Biochemist: This site sets the greasy side chains of a helix beside a strand, loops and scattered charges, so a binder has to bury hydrophobic surface without leaving polar groups unpaired. The target is a putative Se/S carrier protein-like domain-containing protein from Oscillospiraceae, possibly just one domain of it.

The target sequence is: MGKSYLIIAKNTGQMMLVDKIMRDNGIKTEIVPAPPRPGMACTKAVKISDSGLSLGKQLLSEKKVEVNSIVADEALVLGAFINSKLN

The starting minibinder is: GPPPTVPYITQSARRDPNDPDRWYVRVENDRETLNIRIDFRDDGTILVEDDDGQQYRVTADGDVLFLTAIPN

Co-folded model of the target and the binder:
């Protein structure tokens, strides 16, 4: 079983485009809260599974969609866990 | 002076399948990539060690880890 990734778009329009590109090509998506990024207008991210990541990246490249970042969901879990232990 | 605190973006993280308190993490920034192991101890301390045996203090903000090297 693979991990999940959050595709963080530069704005809501790009987020909706990313979501459509993934779904149109058979990659299941979920819209989730995005981690904060300076200067970004979109508070939502597109979540995909690890199994869709390679194709997802290829599709975005082919369509010249340059997102802000792609973040492993487990990275956010880890960061939250570190913070909970440090108080 | 004291070692600097250096930010890294978490590229991957996985939990040890047999130890829920141990993580294997790959982090990177513009200068370097590190593979680190993070152990959450029962006493509340967090042990961070890279492949070369260098130990670190860690804090986090989302997927960004701030590592400060611990001298020998």

Structural biologist: Every structure and effect on binding here is a computed guess, presumably reasonable, but not a measurement. At the start, the binder's sheet lies against the target helix, with binder Trp23, Val25, Ile38 and Phe40 gathered around target Leu78.

Biochemist: The first trial is R37H, in the binder's third strand, where the arginine has no lasting contact with the target. Which binds more strongly, the variant or the starting design?

Structural biologist: The variant is predicted to be stronger and becomes the best design so far. The histidine finds no regular partner on the target either, so contacts do not explain the gain.

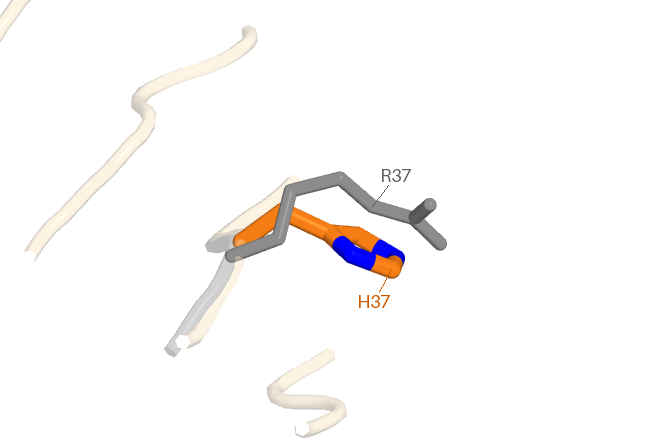
R37H, with the old side chain gray and the new one orange; target residues, blue in close-ups, are too distant to appear here. Here and below, any dashes link polar atoms that lie close in one sampled model; some don't hold up in repeat predictions, and the text doesn't count them.

Biochemist: Next come R14Y in the first strand and N18D in a loop, where neither original residue keeps hold of the target. How would you characterise their effect?

Structural biologist: Favourable: predicted binding improves, and both are kept. The pose shifts, and binder Tyr14 lies against target Ile8, Pro35 and Val71, hydrogen-bonding to the target backbone at Pro35 and Arg37. Binder Ala13 gains hydrogen bonds through its backbone to target Asp73 and Glu74, while binder Asp18 only grazes target Arg37. The tyrosine looks the likelier contributor, but this trial cannot separate the two.

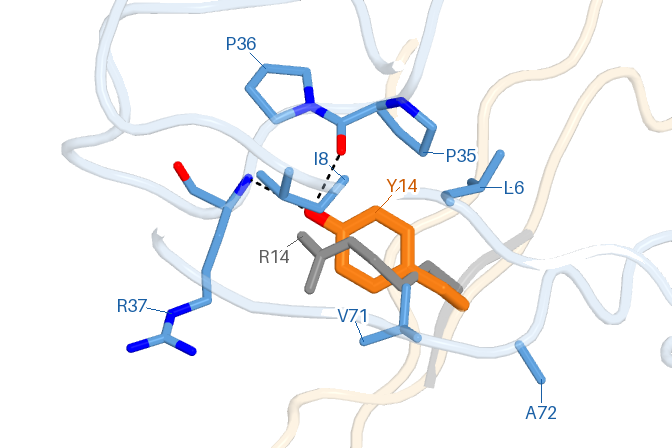
R14Y near target Ile8, Pro35, Arg37 and Val71, with the old binder laid onto the new pose.

Biochemist: Binder Ala60, in the fifth strand, touches target Gly79 and Ile82, and its backbone hydrogen-bonds to target Asn83. Does A60Y gain or lose affinity?

Structural biologist: Neither; predicted affinity is about the same, so alanine stays. The tyrosine rests on target Gly79 and Asn83, while binder Val58 and Leu65 leave target Ile82. New packing may roughly repay what is lost.

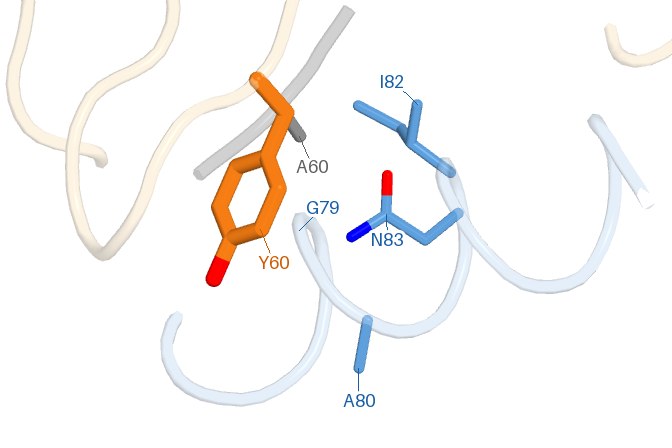
A60Y beside target Gly79, Ile82 and Asn83.

Biochemist: How does Y14M change affinity, given the tyrosine's packing and hydrogen bonds around target Pro35?

Structural biologist: It probably lowers it greatly, by the prediction, and tyrosine stays. Methionine still reaches target Ile8, Pro35 and Val71, and adds Leu6 and Ala34, but makes no hydrogen bonds there. Salt bridges from binder Arg15 to target Glu74 and binder Asp16 to target Arg37 also disappear. A flexible greasy chain apparently cannot replace a rigid ring with a polar tip.

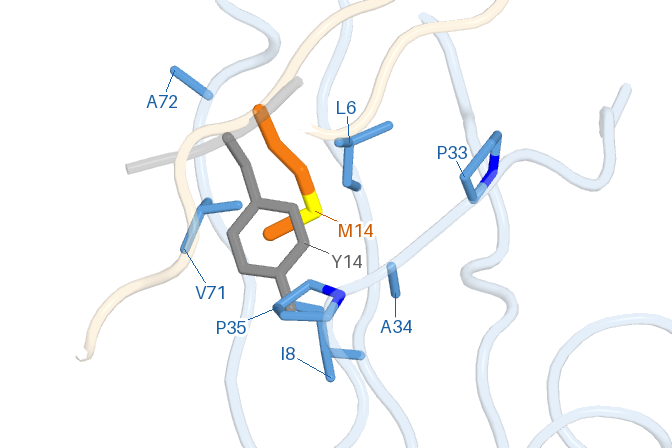
Y14M among target Leu6, Ile8, Ala34, Pro35 and Val71.

Biochemist: Binder Arg26, in the second strand, leans on target Pro33 and Pro35. How does R26E rank against the best design so far?

Structural biologist: They look equivalent in the prediction, and arginine remains. Glutamate keeps only target Pro33, and binder Tyr24 loses target Pro38. Since the arginine forms no salt bridge with the target, its charge may matter little.

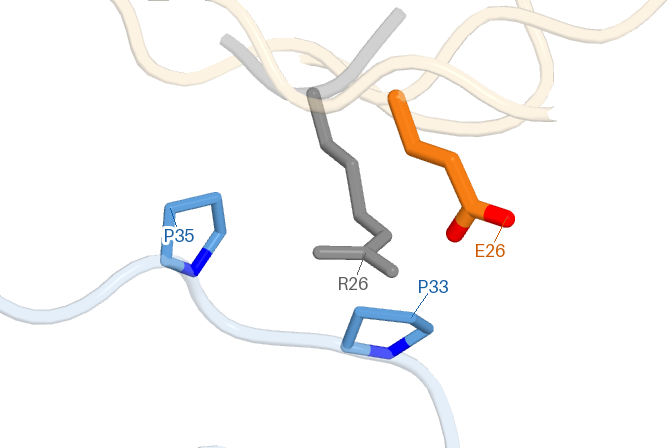
R26E next to target Pro33 and Pro35.

Biochemist: On that strand, binder Tyr24 covers target Pro35, Arg37 and Pro38. What is the effect of Y24K?

Structural biologist: Very unfavourable: modelled binding suffers badly, so tyrosine is retained. Lysine makes no sustained contact, the pose moves, and binder Ala13 loses its hydrogen bonds to the target. An aromatic face suits proline rings, whereas a positive charge is probably unwelcome beside target Arg37.

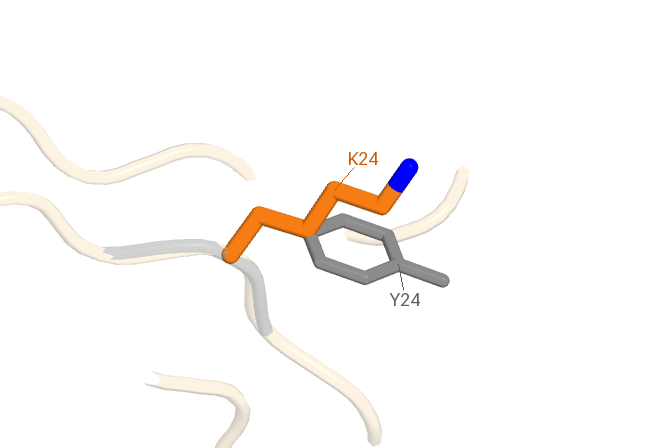
Y24K, with the old binder laid onto the new pose and no target residue near enough to draw.

Biochemist: One trial combines A13S and F40I. Binder Ala13 touches target Ala75 alongside its backbone bonds, and Phe40, in the binder's third strand, meets target Phe81, Ile82 and Lys85. Is affinity gained or lost?

Structural biologist: The pair is predicted to lose affinity and is dropped. Serine preserves the alanine's contacts, while isoleucine keeps target Phe81 and Lys85 but misses Ile82. Poorer coverage of the helix is a plausible cause, though neither substitution is tested alone.

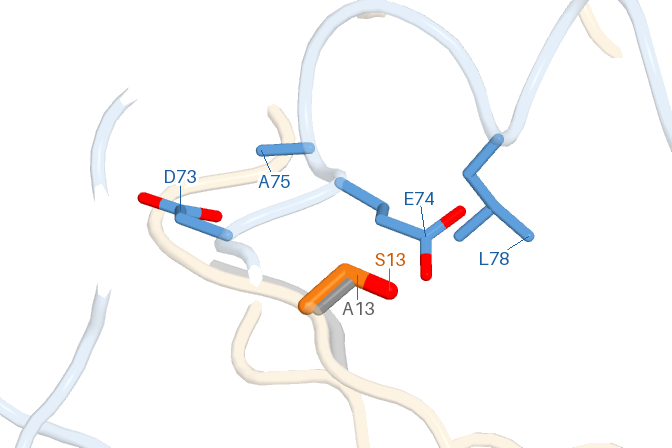
A13S beside target Asp73, Glu74, Ala75 and Leu78.

Biochemist: What do D16N and F40E together do to affinity? Asp16, in the binder's first strand, pairs with target Arg37, and binder Phe40 has those same helix contacts.

Structural biologist: They are expected to lower it, and neither is kept. Asparagine merely brushes target Pro36 and Arg37. Glutamate forms a salt bridge with target Lys85 but abandons Phe81 and Ile82. The new ion pair may not cover the loss of the old one plus the aromatic packing, but the blame cannot be divided.

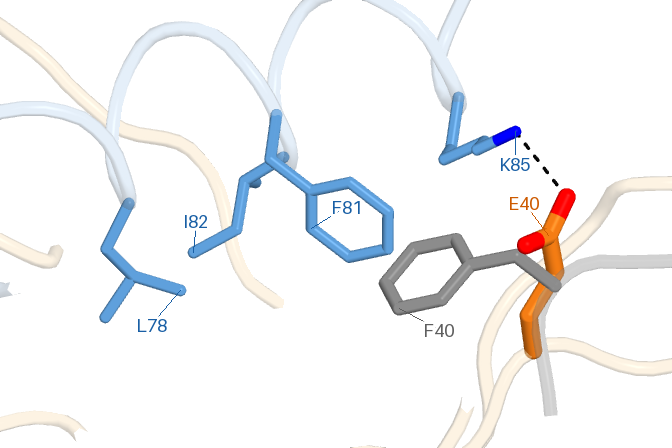
F40E facing target Leu78, Phe81, Ile82 and Lys85.

Biochemist: Binder Thr10, in the first strand, rests against target Ala75. Which is stronger, T10I or the best design so far?

Structural biologist: The best design so far, by a wide predicted margin, so threonine stays. Isoleucine also touches target Ala75, but the binder shifts and its Ala13 loses both packing and hydrogen bonds. In this setting, the larger side chain may pry the strand away.

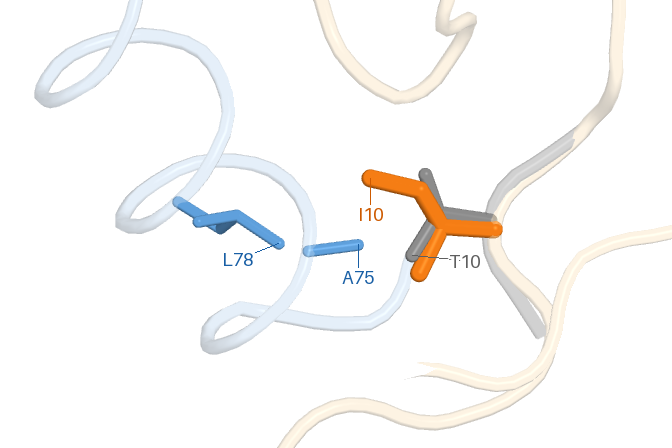
T10I near target Ala75 and Leu78, with the old binder laid onto the new pose.

Biochemist: Binder Pro17 sits in a loop against target Arg37. How would you describe the effect of P17V?

Structural biologist: Computed binding improves, and valine is carried forward. It nestles against target Tyr5, Ile70 and Val71, making a backbone-to-backbone hydrogen bond with Ile70. Binder Ala13 gains a similar bond with target Ala75 and loses the one to Asp73, while binder Thr10 leaves target Ala75. Unlike proline, valine has a backbone NH and favours extended chain, which probably helps it pair with the target strand.

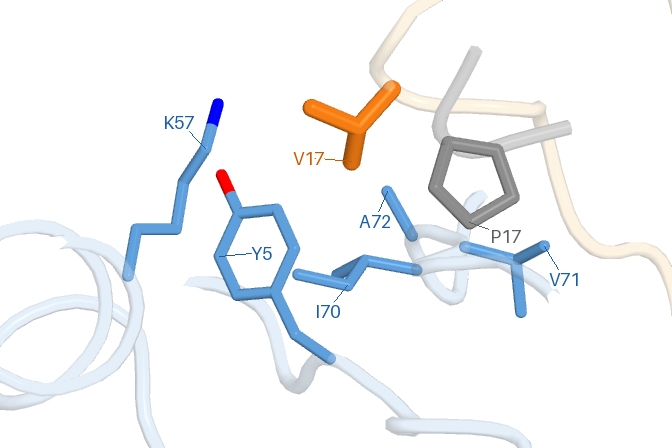
P17V near target Tyr5, Ile70 and Val71, with the old binder laid onto the new pose.

Biochemist: Binder Val25, in the second strand, contacts target Leu78. Does V25Y gain or lose affinity?

Structural biologist: It loses a great deal in the prediction and is set aside. No reliable bound arrangement emerges, so there are no new contacts to interpret. Tyrosine may simply be too large for the space.

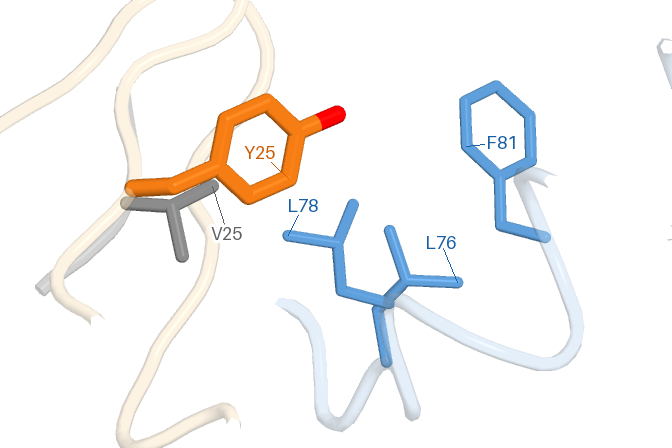
V25Y with target Leu76, Leu78 and Phe81.

Biochemist: Binder Tyr14 now touches target Leu6, Pro35, Val71, Ala72 and Asp73, and Thr59, in the binder's fifth strand, touches target Leu86. How does Y14E with T59S change affinity?

Structural biologist: Predicted affinity falls sharply, and both are discarded. Glutamate finds no stable contact, serine only skims target Ile82 and Leu86, and the shifted binder loses its backbone pairing at Ala13. A carboxylate probably suits the tyrosine's largely nonpolar site poorly. That fits Y14M in suggesting that the ring matters, although T59S may contribute.

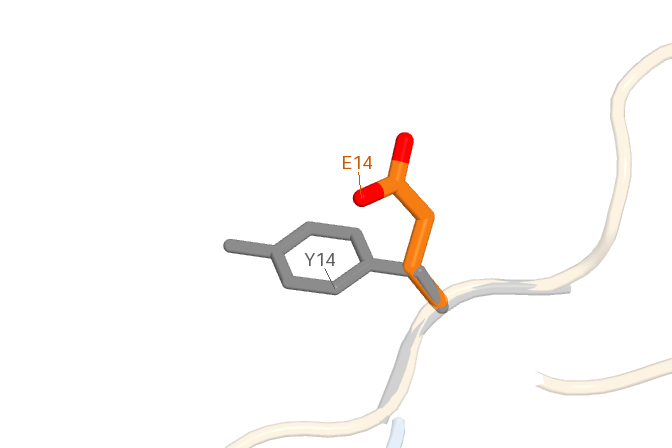
Y14E, with the old binder laid onto the new pose and no target residue within drawing range.

Biochemist: Binder Ala60 still sits on target Gly79 and Ile82, its backbone bonded to Asn83. How does A60R rank against the best design so far?

Structural biologist: The variant is predicted to bind far more weakly, so alanine remains. Arginine hydrogen-bonds to target Asn83 and the Gly79 backbone, but binder Ile38, Val58 and Thr59 lose target Leu78, Ile82 and Leu86, respectively. Because tyrosine is tolerated here, size alone is no explanation. Accommodating the charged group may loosen packing along the helix.

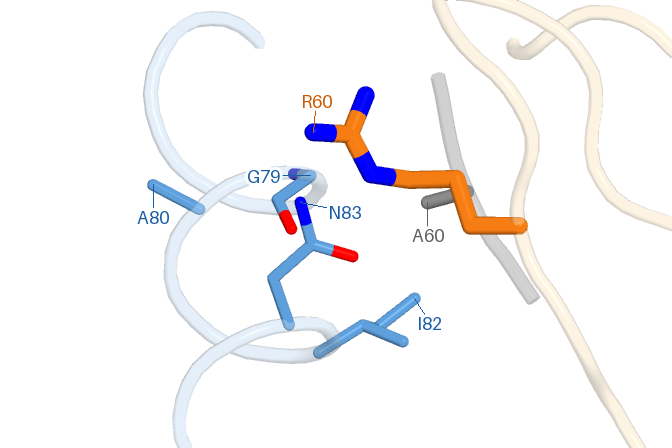
A60R beside target Gly79, Ile82 and Asn83.

Biochemist: What is the effect of V17Q, where the valine meets target Tyr5, Ile70 and Val71?

Structural biologist: Strongly unfavourable for modelled binding, so valine stays. Glutamine hydrogen-bonds to target Arg37 and Ser69 instead, and backbone pairing with target Ile70, Ala72 and Ala75 is lost. Removing proline is apparently not enough; a branched nonpolar side chain seems to hold the pairing in place.

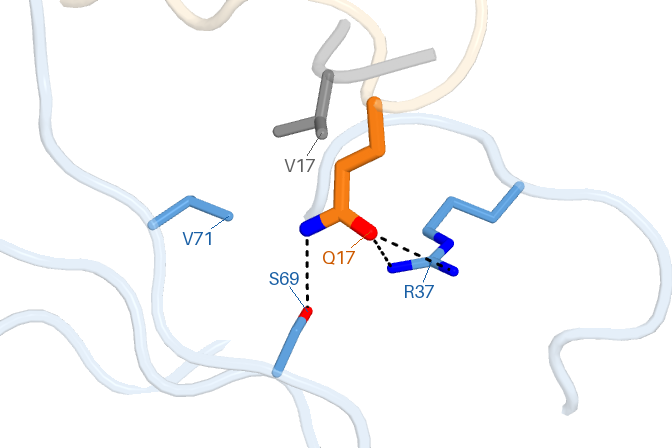
V17Q near target Arg37, Ser69 and Val71, with the old binder laid onto the new pose.

Biochemist: Binder Ser12, in the first strand, makes only glancing contact with target Ala75. Does S12I gain affinity or lose it?

Structural biologist: It is predicted to lose heavily, and serine is kept. The variant has no trustworthy pose, so contacts cannot say why. There may be room for only a small residue where this strand approaches the target.

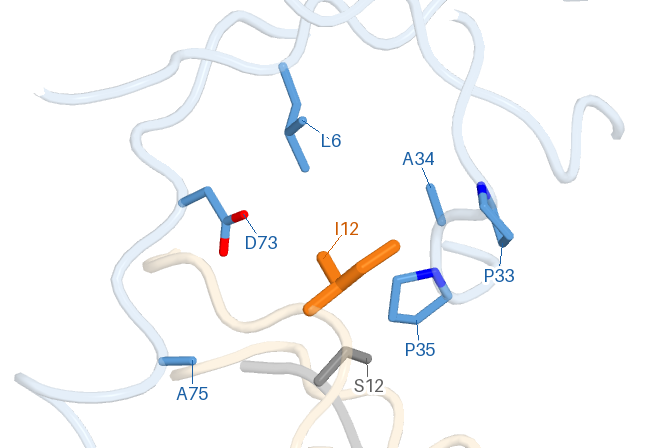
S12I with target Leu6, Pro33, Pro35, Asp73 and Ala75.

Biochemist: Binder Thr10 now just grazes target Leu78. How does T10I change affinity in this background?

Structural biologist: It probably raises it, going by the prediction, and it joins the best design so far. Isoleucine settles against target Leu78 without disturbing other contacts. The only sequence difference from the earlier T10I trial is P17V, which seems to reseat the strand so that added hydrophobic bulk fits.

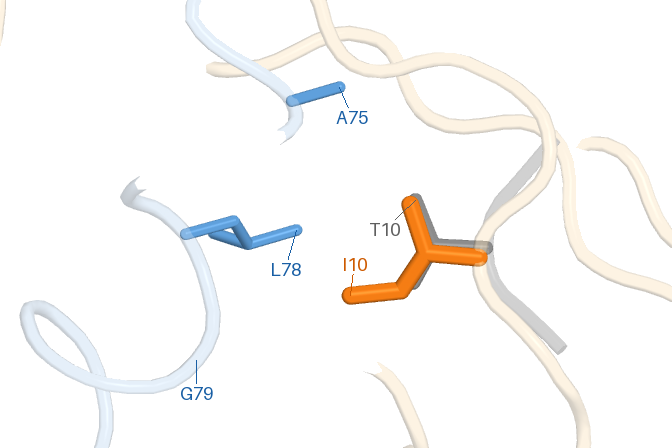
T10I beside target Ala75, Leu78 and Gly79.

Biochemist: Binder Ile38, in the third strand, touches target Leu78, and binder Gly44, in the fourth, hardly reaches target Lys85. Which is stronger, I38F with G44P or the best design so far?

Structural biologist: The best design so far is predicted to bind more strongly, and it stands. Phenylalanine reaches target Leu78 and Ile82, proline stays marginal, and binder Asp21 gains a salt bridge with target Lys85. These contacts do not explain the loss; crowding by the ring and backbone strain from proline are both possible.

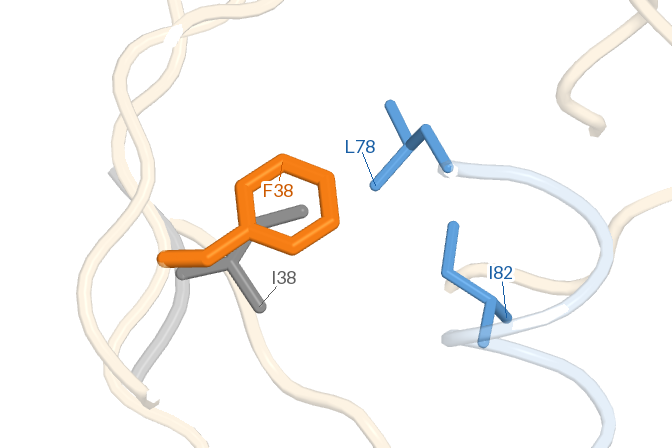
I38F against target Leu78 and Ile82.

Biochemist: Which design comes out best overall?

Structural biologist: The one carrying T10I, R14Y, P17V, N18D and R37H. It is predicted to bind far better than the start, with a confidently modelled interface.

Its sequence is: GPPPTVPYIIQSAYRDVDDPDRWYVRVENDRETLNIHIDFRDDGTILVEDDDGQQYRVTADGDVLFLTAIPN

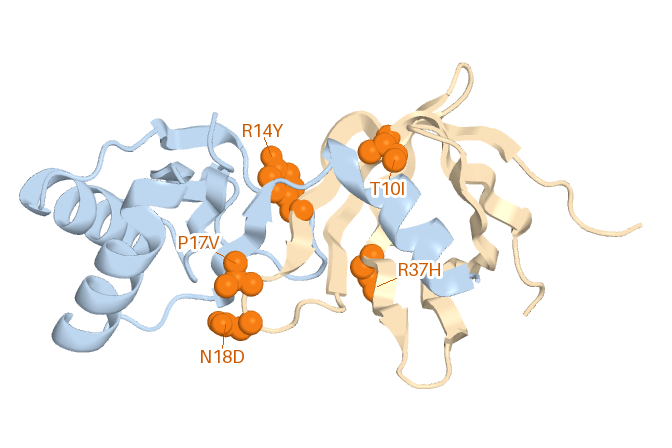
The whole final complex, with the target pale blue, the binder pale orange and side chains that differ from the start as orange spheres.

Biochemist: So what does this target want from a binder?

Structural biologist: The predictions favour backbone pairing combined with a close hydrophobic fit to the helix. Binder Ala13, Arg15 and Val17 bond to the target backbone between Ile70 and Ala75. That pairing appears to need a branched nonpolar residue at binder position 17, supported by tyrosines at 14 and 24 near target Val71 and the proline-rich loop. Binder Arg15 and Asp18 add salt bridges to target Glu74 and Lys57.

On the helix, target Leu78 is best surrounded by binder Trp23 and aliphatic residues at 10, 25 and 38, although isoleucine at 10 helps only with Val17 present. Binder Phe40 spans target Phe81, Ile82 and Lys85, while binder Ile46, Val58, Thr59, Ala60 and Leu65 cover target Ile82 and Leu86.

In the binder, the predictions argue against isoleucine at 12, tyrosine at 25, glutamine at 17, arginine at 60 and removing the ring at 14 or 24, and less certainly at 40. New side-chain hydrogen bonds or salt bridges appear to be a poor trade when they cost backbone pairing or hydrophobic packing.